User: Which surface does this antibody Fv cover? Its target comes from an Acidobacteriota DNA-binding NtrC family response regulator.

Target: MNDRPEIRVFVVDDEKVIASTLTTILKHSGFAAVAFTNPLDALSAADEKTPDLLISDVVMPELSGIELAIQLKKKAPSCKVLLFSGQAATADLLASARKGGHDFSLLAKPIHPTDLLNAIRELKN

Starting Fv: VH: EVTLKESGPALVKPTQTLTLTCTFSGFDLIKDSGWIGWIRQPPGKALEWLANIWYNDRKYYNPSLKNRLTISKDTSKNQVVLTMTNMDPVDTATYYCARIIASGFGVWGQGTMVTVSS VL: DIQMTQSPSSLSASVGDRVTITCLASEDIGESLAWYQQKPGKAPKLLIYAADELRSGVPSRFSGSGSGTDYTLTISSLQPEDFATYYCQQSDNNLGTFGGGTKVEIK

The predicted pose of the binder on its target:
């Protein structure tokens, strides 16, 4: 009787330990999670199988998490987005995203497993 | 269906410049936020990555070859062009273009054999 | 530059055997690793991406595992059509270093 498809989650953070740790937590919680340390790899992976949820750091070398989310939503319009934010570099990027019609949810670092899972539950509302 | 086809000369003399064109269909490089790469394989040897180009014109080159390679795109023609200068007989290989999907080269052209010989 | 060391360079096995191919990276590549199959005269075919993600249409006997620097391709029950050369590839930061390849021969 459990016919529900697994929720596919892309976890993107250029810090390898963070990406791997969050992905392991999500897999243990029943998600089909995939880790990426390069946001460009996450974007190309969406061409194979689109995610239901993107969880991404904002500040990354190759592409910001905000820019990643914008481009990913073109491939997967129904994909939900949860960004992780530090403080200083985020405001200009968020303002640019809102100008383009995107208002993404944020979770402050450091990221605790309970807070992550609660934030995911709130996105589904 | 995504397809890619390599075109260019089958024979090049040493010191000449090789120009290869990848013509693709079934996706739009800009609208699909895609990217294209080039790979070669000398006869009987391993695959060697050459260069990638992204939808936003970001370009990445194999560091050992970067002084010889130029990659560009013409999105109006659905083409990506690779130029390799100062060809040598050791550059004899099958040259492939490929669409990068799934964090790898997911769709490949059939390849074109380029022989470098006097 | 990241070096990819693939082993063995060749192997022979019987139909039904479990086959394991390893790939060692010179530094942590964060699971940014792909596996390819190449049959003679053909372009390579992507089997596995992100270390353990099986591509659509690839038989379930193929699997990938590993983390950090150590990665493995496993064929759980070798079939006659699995005769090929297998390559790993590191793709972190769009650096596309390939391993040297493993030729699989069926006895």

Reply: It covers a largely helical, acidic face around D41, S44, D47 and E48, plus neighbouring strands and loops. All structures and outcomes here are computed, not measured. HC and LC mark the binder's heavy and light chains, unprefixed residues are the target's, and numbering is sequential along each chain. Each round is compared with the reference, the best design so far.

User: Does HC W35Y with HC A102H do anything to binding?

Reply: Yes, it greatly weakens predicted binding. In the reference, HC W35 grazes L40, D41 and S44, while HC A102 rests against E48 and shares a backbone hydrogen bond with S44. Histidine may crowd that close approach, but the variant cannot be placed reliably.

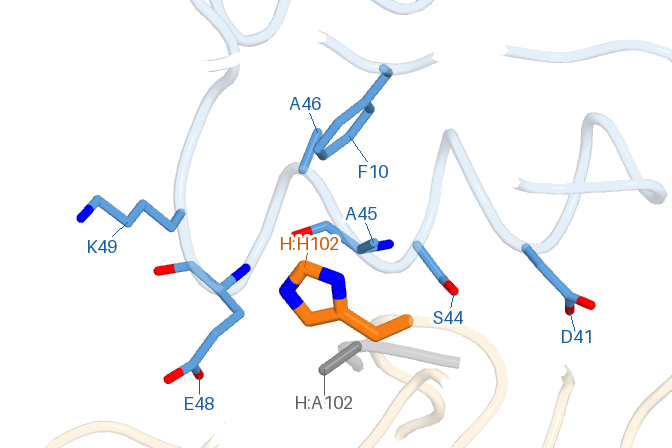
HC A102H, laid onto the earlier pose near S44, A45 and E48, with the old side chain gray, the new orange and target residues blue. Dashes in these pictures mark polar contacts in a single prediction; the text goes by what most predictions agree on, which may be fewer bonds.

User: Which way does binding move with HC Y60W and LC E53A?

Reply: Downward, in the prediction. HC Y60 hydrogen-bonds to E62, and LC E53 forms a salt bridge with R8. The mutations remove the hydroxyl and the charge, but without a trustworthy pose the cause stays uncertain.

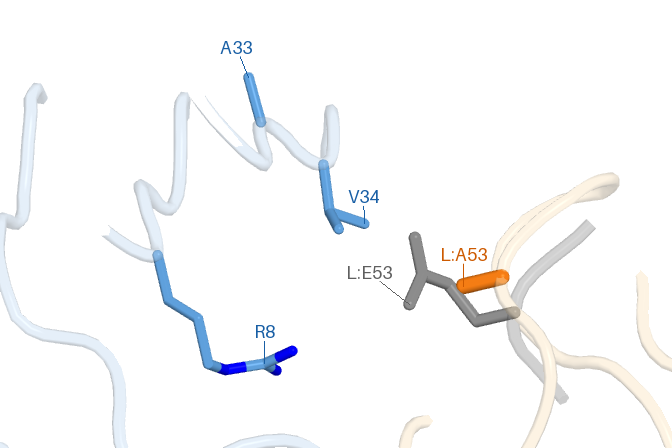
LC E53A beside R8 and V34.

User: What consequence do LC E53I and LC S56N have?

Reply: Predicted binding becomes much weaker. Isoleucine cannot pair with R8, and asparagine may fit poorly where LC S56 holds E48 through both backbone and side chain. No dependable pose emerges to confirm either idea.

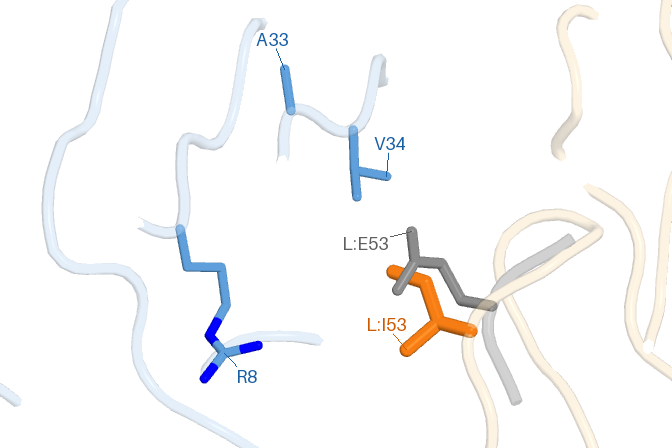
LC E53I beside R8 and V34.

User: Any penalty or bonus from HC A102T with LC S56L?

Reply: A large predicted penalty, so the start remains the reference. Threonine adds a branch beside the backbone bond to S44, and leucine lacks the hydroxyl that bonds to E48. Both could hurt, though the variant's placement is unresolved.

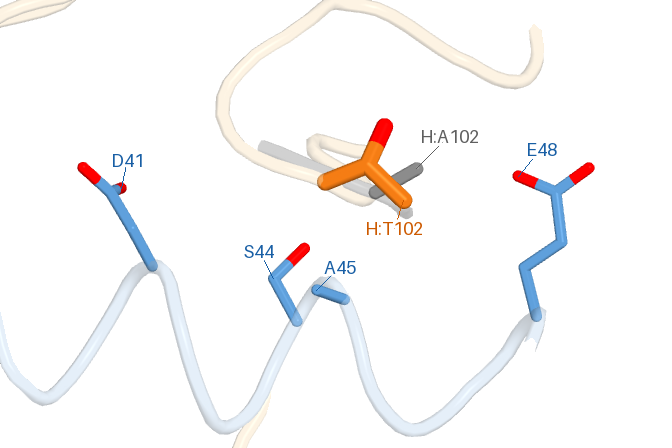
HC A102T near S44, A45 and E48.

User: Do HC W35R and HC I101H affect binding at all?

Reply: Yes, they greatly strengthen predicted binding, and both enter the reference. Where tryptophan only brushed the surface, HC R35 lies against L40 and forms a salt bridge with D41. HC I101 leaned on D47 and E48; histidine contacts S44 and E48, hydrogen-bonding to the latter. Both plausibly suit an acidic face. The pose also shifts, gaining a salt bridge to E62 and losing links to D47, Q71 and K75.

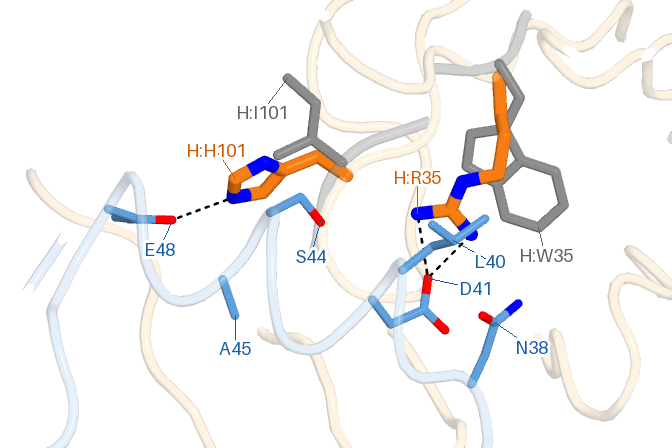
HC W35R and HC I101H near L40, D41, S44 and E48, with the old binder laid onto the new pose.

User: In which direction does HC W54H take binding?

Reply: Upward: predicted binding improves, and the mutation is kept. Tryptophan sat against L40 and E62; histidine stays against E62 and adds a hydrogen bond, so a smaller polar ring seems to suit this carboxylate. HC N56 also reaches E62, and links to Q71 and D47 return, although HC S103 loosens from D41.

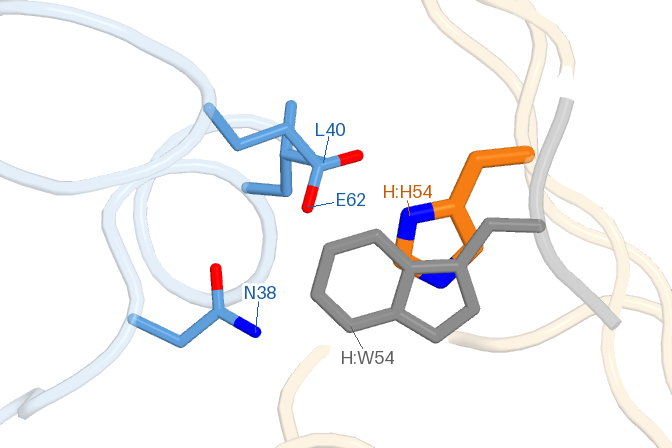
HC W54H near N38, L40 and E62.

User: What follows from LC S32R with LC S91A?

Reply: Modelled binding becomes weaker. LC S32 hydrogen-bonds to T37; arginine gives up that bond and brings positive charge close to K16, probably causing repulsion. Alanine also loses the faint contact between LC S91 and D41, so blame may be shared.

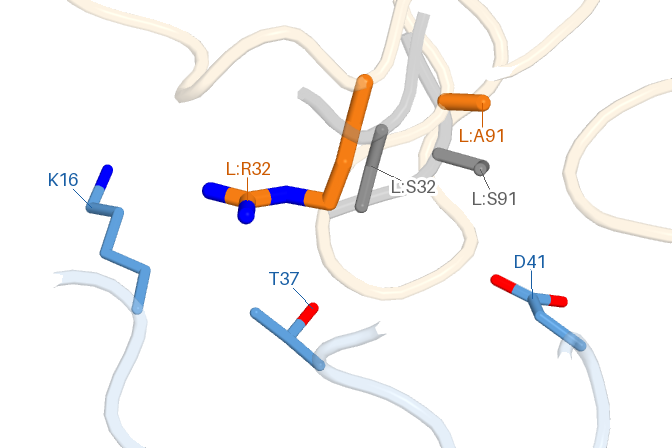
LC S32R and LC S91A near K16, T37 and D41.

User: Any cost or gain from HC H101I with LC D92S?

Reply: Essentially neither is predicted, and the reference stands. Isoleucine fits against S44 and E48 without histidine's hydrogen bond, while serine drops the salt bridge from LC D92 to K16. Neither interaction appears essential here.

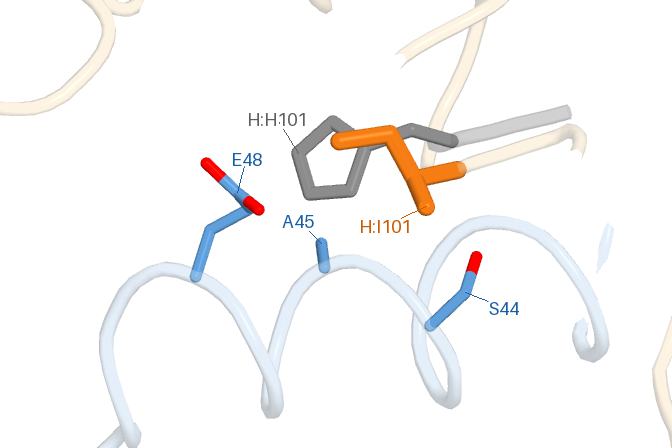
HC H101I near S44, A45 and E48.

User: Does HC H101R with LC N94H change binding?

Reply: Yes, it weakens predicted binding. Arginine trades the hydrogen bond to E48 for a salt bridge with D47, while HC R99 loses its own bridge there, suggesting competition. LC H94 preserves asparagine's hydrogen bond to N38, but its effect cannot be separated.

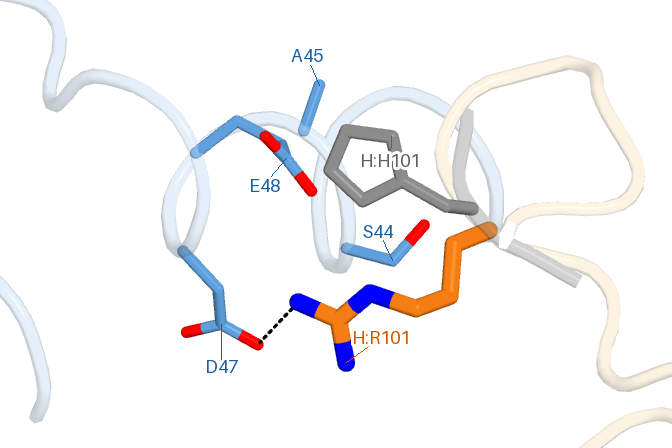
HC H101R near S44, D47 and E48.

User: Which way does binding go with HC Y60R?

Reply: Downward: computed binding deteriorates. Tyrosine hydrogen-bonds to E62, whereas arginine finds no lasting partner. Positive charge near an acid is apparently insufficient without suitable geometry.

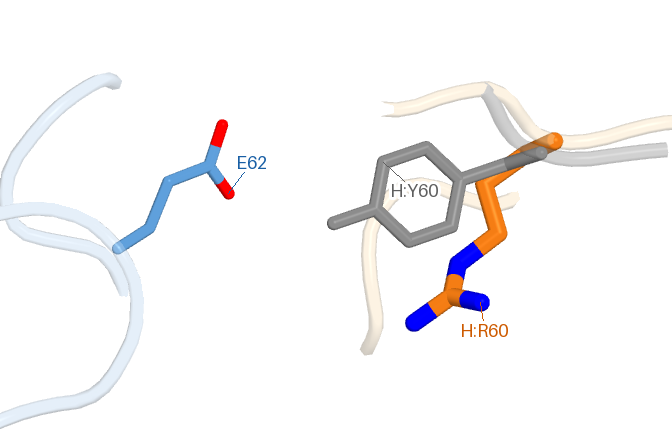
HC Y60R beside E62.

User: What effect do LC S32N and LC E53M have?

Reply: Predicted binding is about unchanged, so neither is kept. Asparagine retains the hydrogen bond to T37. Methionine loses the salt bridge to R8 but still lies against V34, suggesting this reference can spare the charge.

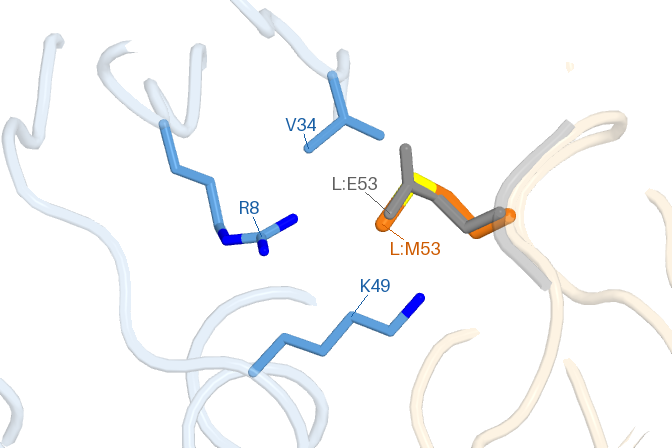
LC E53M near R8, V34 and K49.

User: Any penalty or bonus from HC S103R?

Reply: A large predicted penalty. Serine only skims D41; arginine presses against it and hydrogen-bonds to the A35 backbone. Meanwhile HC N56 loses E62 and LC D28 loses K16, so the added bulk may disturb the wider fit.

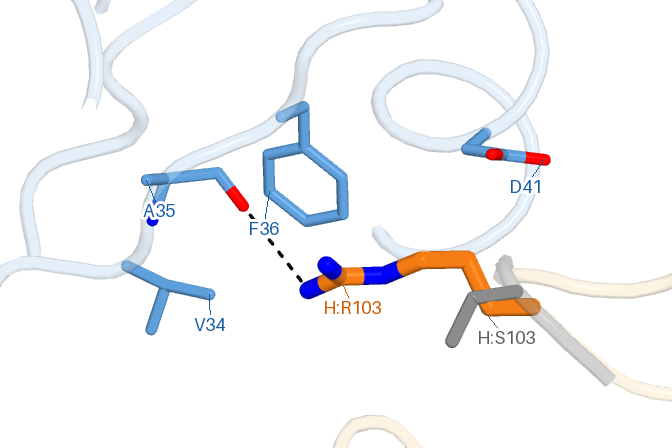
HC S103R near A35, F36 and D41.

User: Do HC R35W and LC E53I do anything to binding?

Reply: Yes, they sharply weaken predicted binding. Tryptophan cannot reproduce HC R35's network: a salt bridge to D41 and hydrogen bonds to S44 and the L40 backbone. Isoleucine also removes the charge facing R8. No reliable pose shows what replaces these contacts.

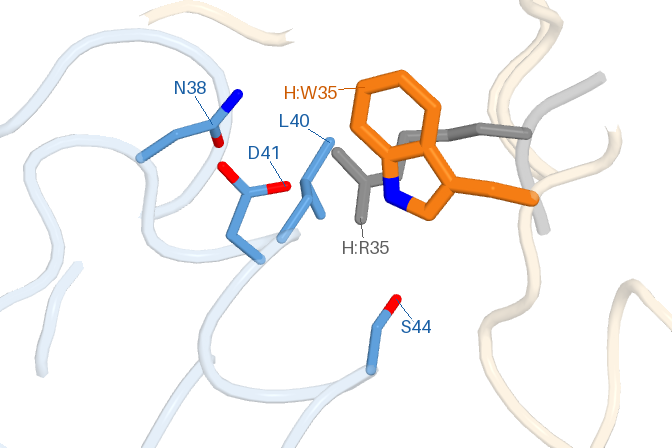
HC R35W near L40, D41 and S44.

User: Where does binding head with HC R35V and HC S103P?

Reply: Steeply downward, as modelled. Valine makes none of arginine's contacts, and although proline settles against D41 and A45, HC H54 loses E62. This again suggests HC R35 matters, though it is not changed alone.

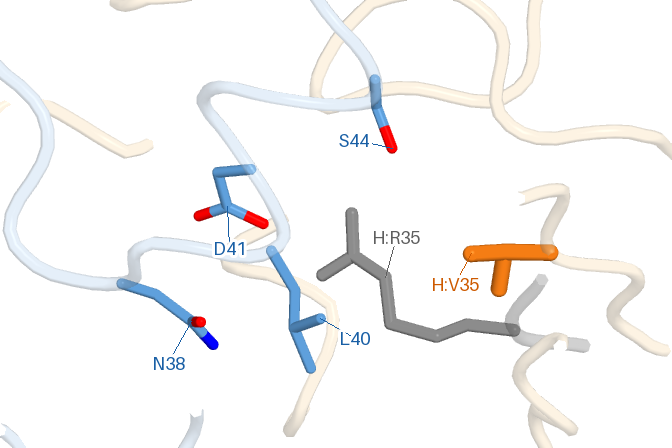
HC R35V near L40, D41 and S44.

User: What consequence do HC S33K and HC S103G have?

Reply: Predicted binding becomes stronger, and both join the reference. Lysine exchanges serine's hydrogen bond to Q71 for packing against L43, L63 and Q71, probably using its long hydrocarbon stem. Glycine turns a glancing contact with D41 into a backbone hydrogen bond, perhaps by allowing a closer approach. Either or both could be responsible.

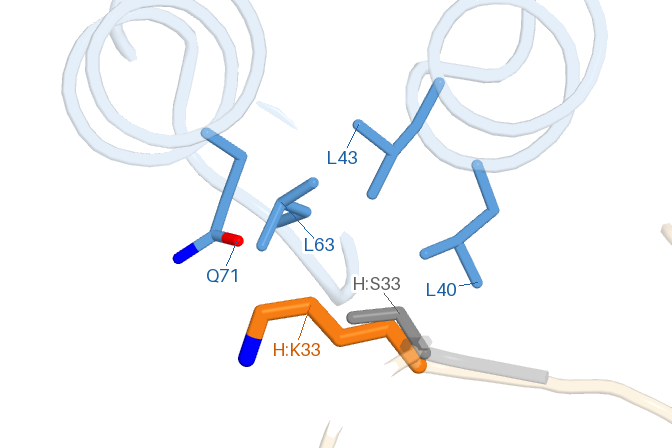
HC S33K near L43, L63 and Q71.

User: Any cost or gain from HC R99N with LC A50Y?

Reply: A predicted cost. Asparagine loses arginine's marginal contact with D47. Where LC A50 brushed V34 and F36, tyrosine covers A35, F36 and D41 and hydrogen-bonds to D41, but LC D52 loses its salt bridge to K27. These mixed changes do not clearly explain the decline.

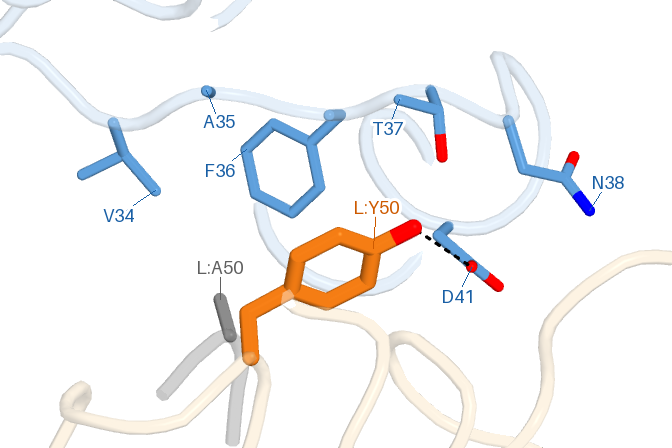
LC A50Y near A35, F36 and D41.

User: Which design ranks best overall?

Reply: The one carrying HC S33K, HC W35R, HC W54H, HC I101H and HC S103G, with LC unchanged. Its interface is confidently modelled, and its predicted binding is far better than the start's.

Best design: VH: EVTLKESGPALVKPTQTLTLTCTFSGFDLIKDKGRIGWIRQPPGKALEWLANIHYNDRKYYNPSLKNRLTISKDTSKNQVVLTMTNMDPVDTATYYCARIHAGGFGVWGQGTMVTVSS VL: DIQMTQSPSSLSASVGDRVTITCLASEDIGESLAWYQQKPGKAPKLLIYAADELRSGVPSRFSGSGSGTDYTLTISSLQPEDFATYYCQQSDNNLGTFGGGTKVEIK

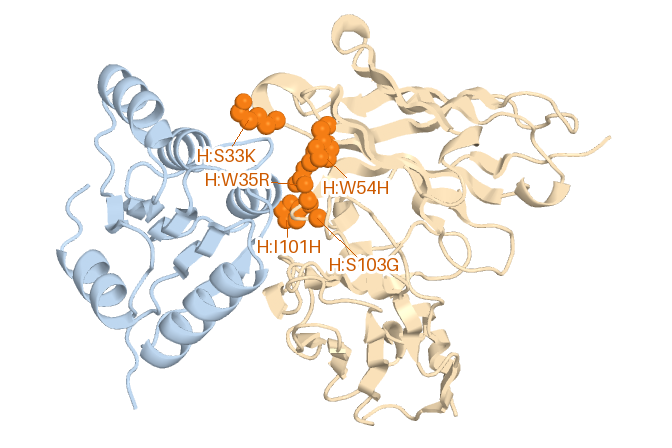
The final complex, with the target pale blue, the binder pale orange and side chains that differ from the start as orange spheres.

User: What does this target want from a binder?

Reply: The predictions favor well-placed hydrogen-bond donors facing its acids: arginine at HC 35 for D41 and S44, and histidine at HC 54 and tyrosine at HC 60 near E62. They also favor lysine at HC 33 against L43 and L63, paired with glycine at HC 103 beside D41. Around E48, the best design keeps a small HC A102, a polar LC S56 and histidine at HC 101, where isoleucine also seems tolerated. The salt bridges from LC E53 and LC D92 look more dispensable.

The predictions disfavor arginine at HC 103 or HC 60 and, from paired mutations only, replacing HC R35, enlarging HC A102, or putting arginine at HC 101 or LC 32. Even on this acidic face, positive charge appears useful only where it has room and a reachable partner.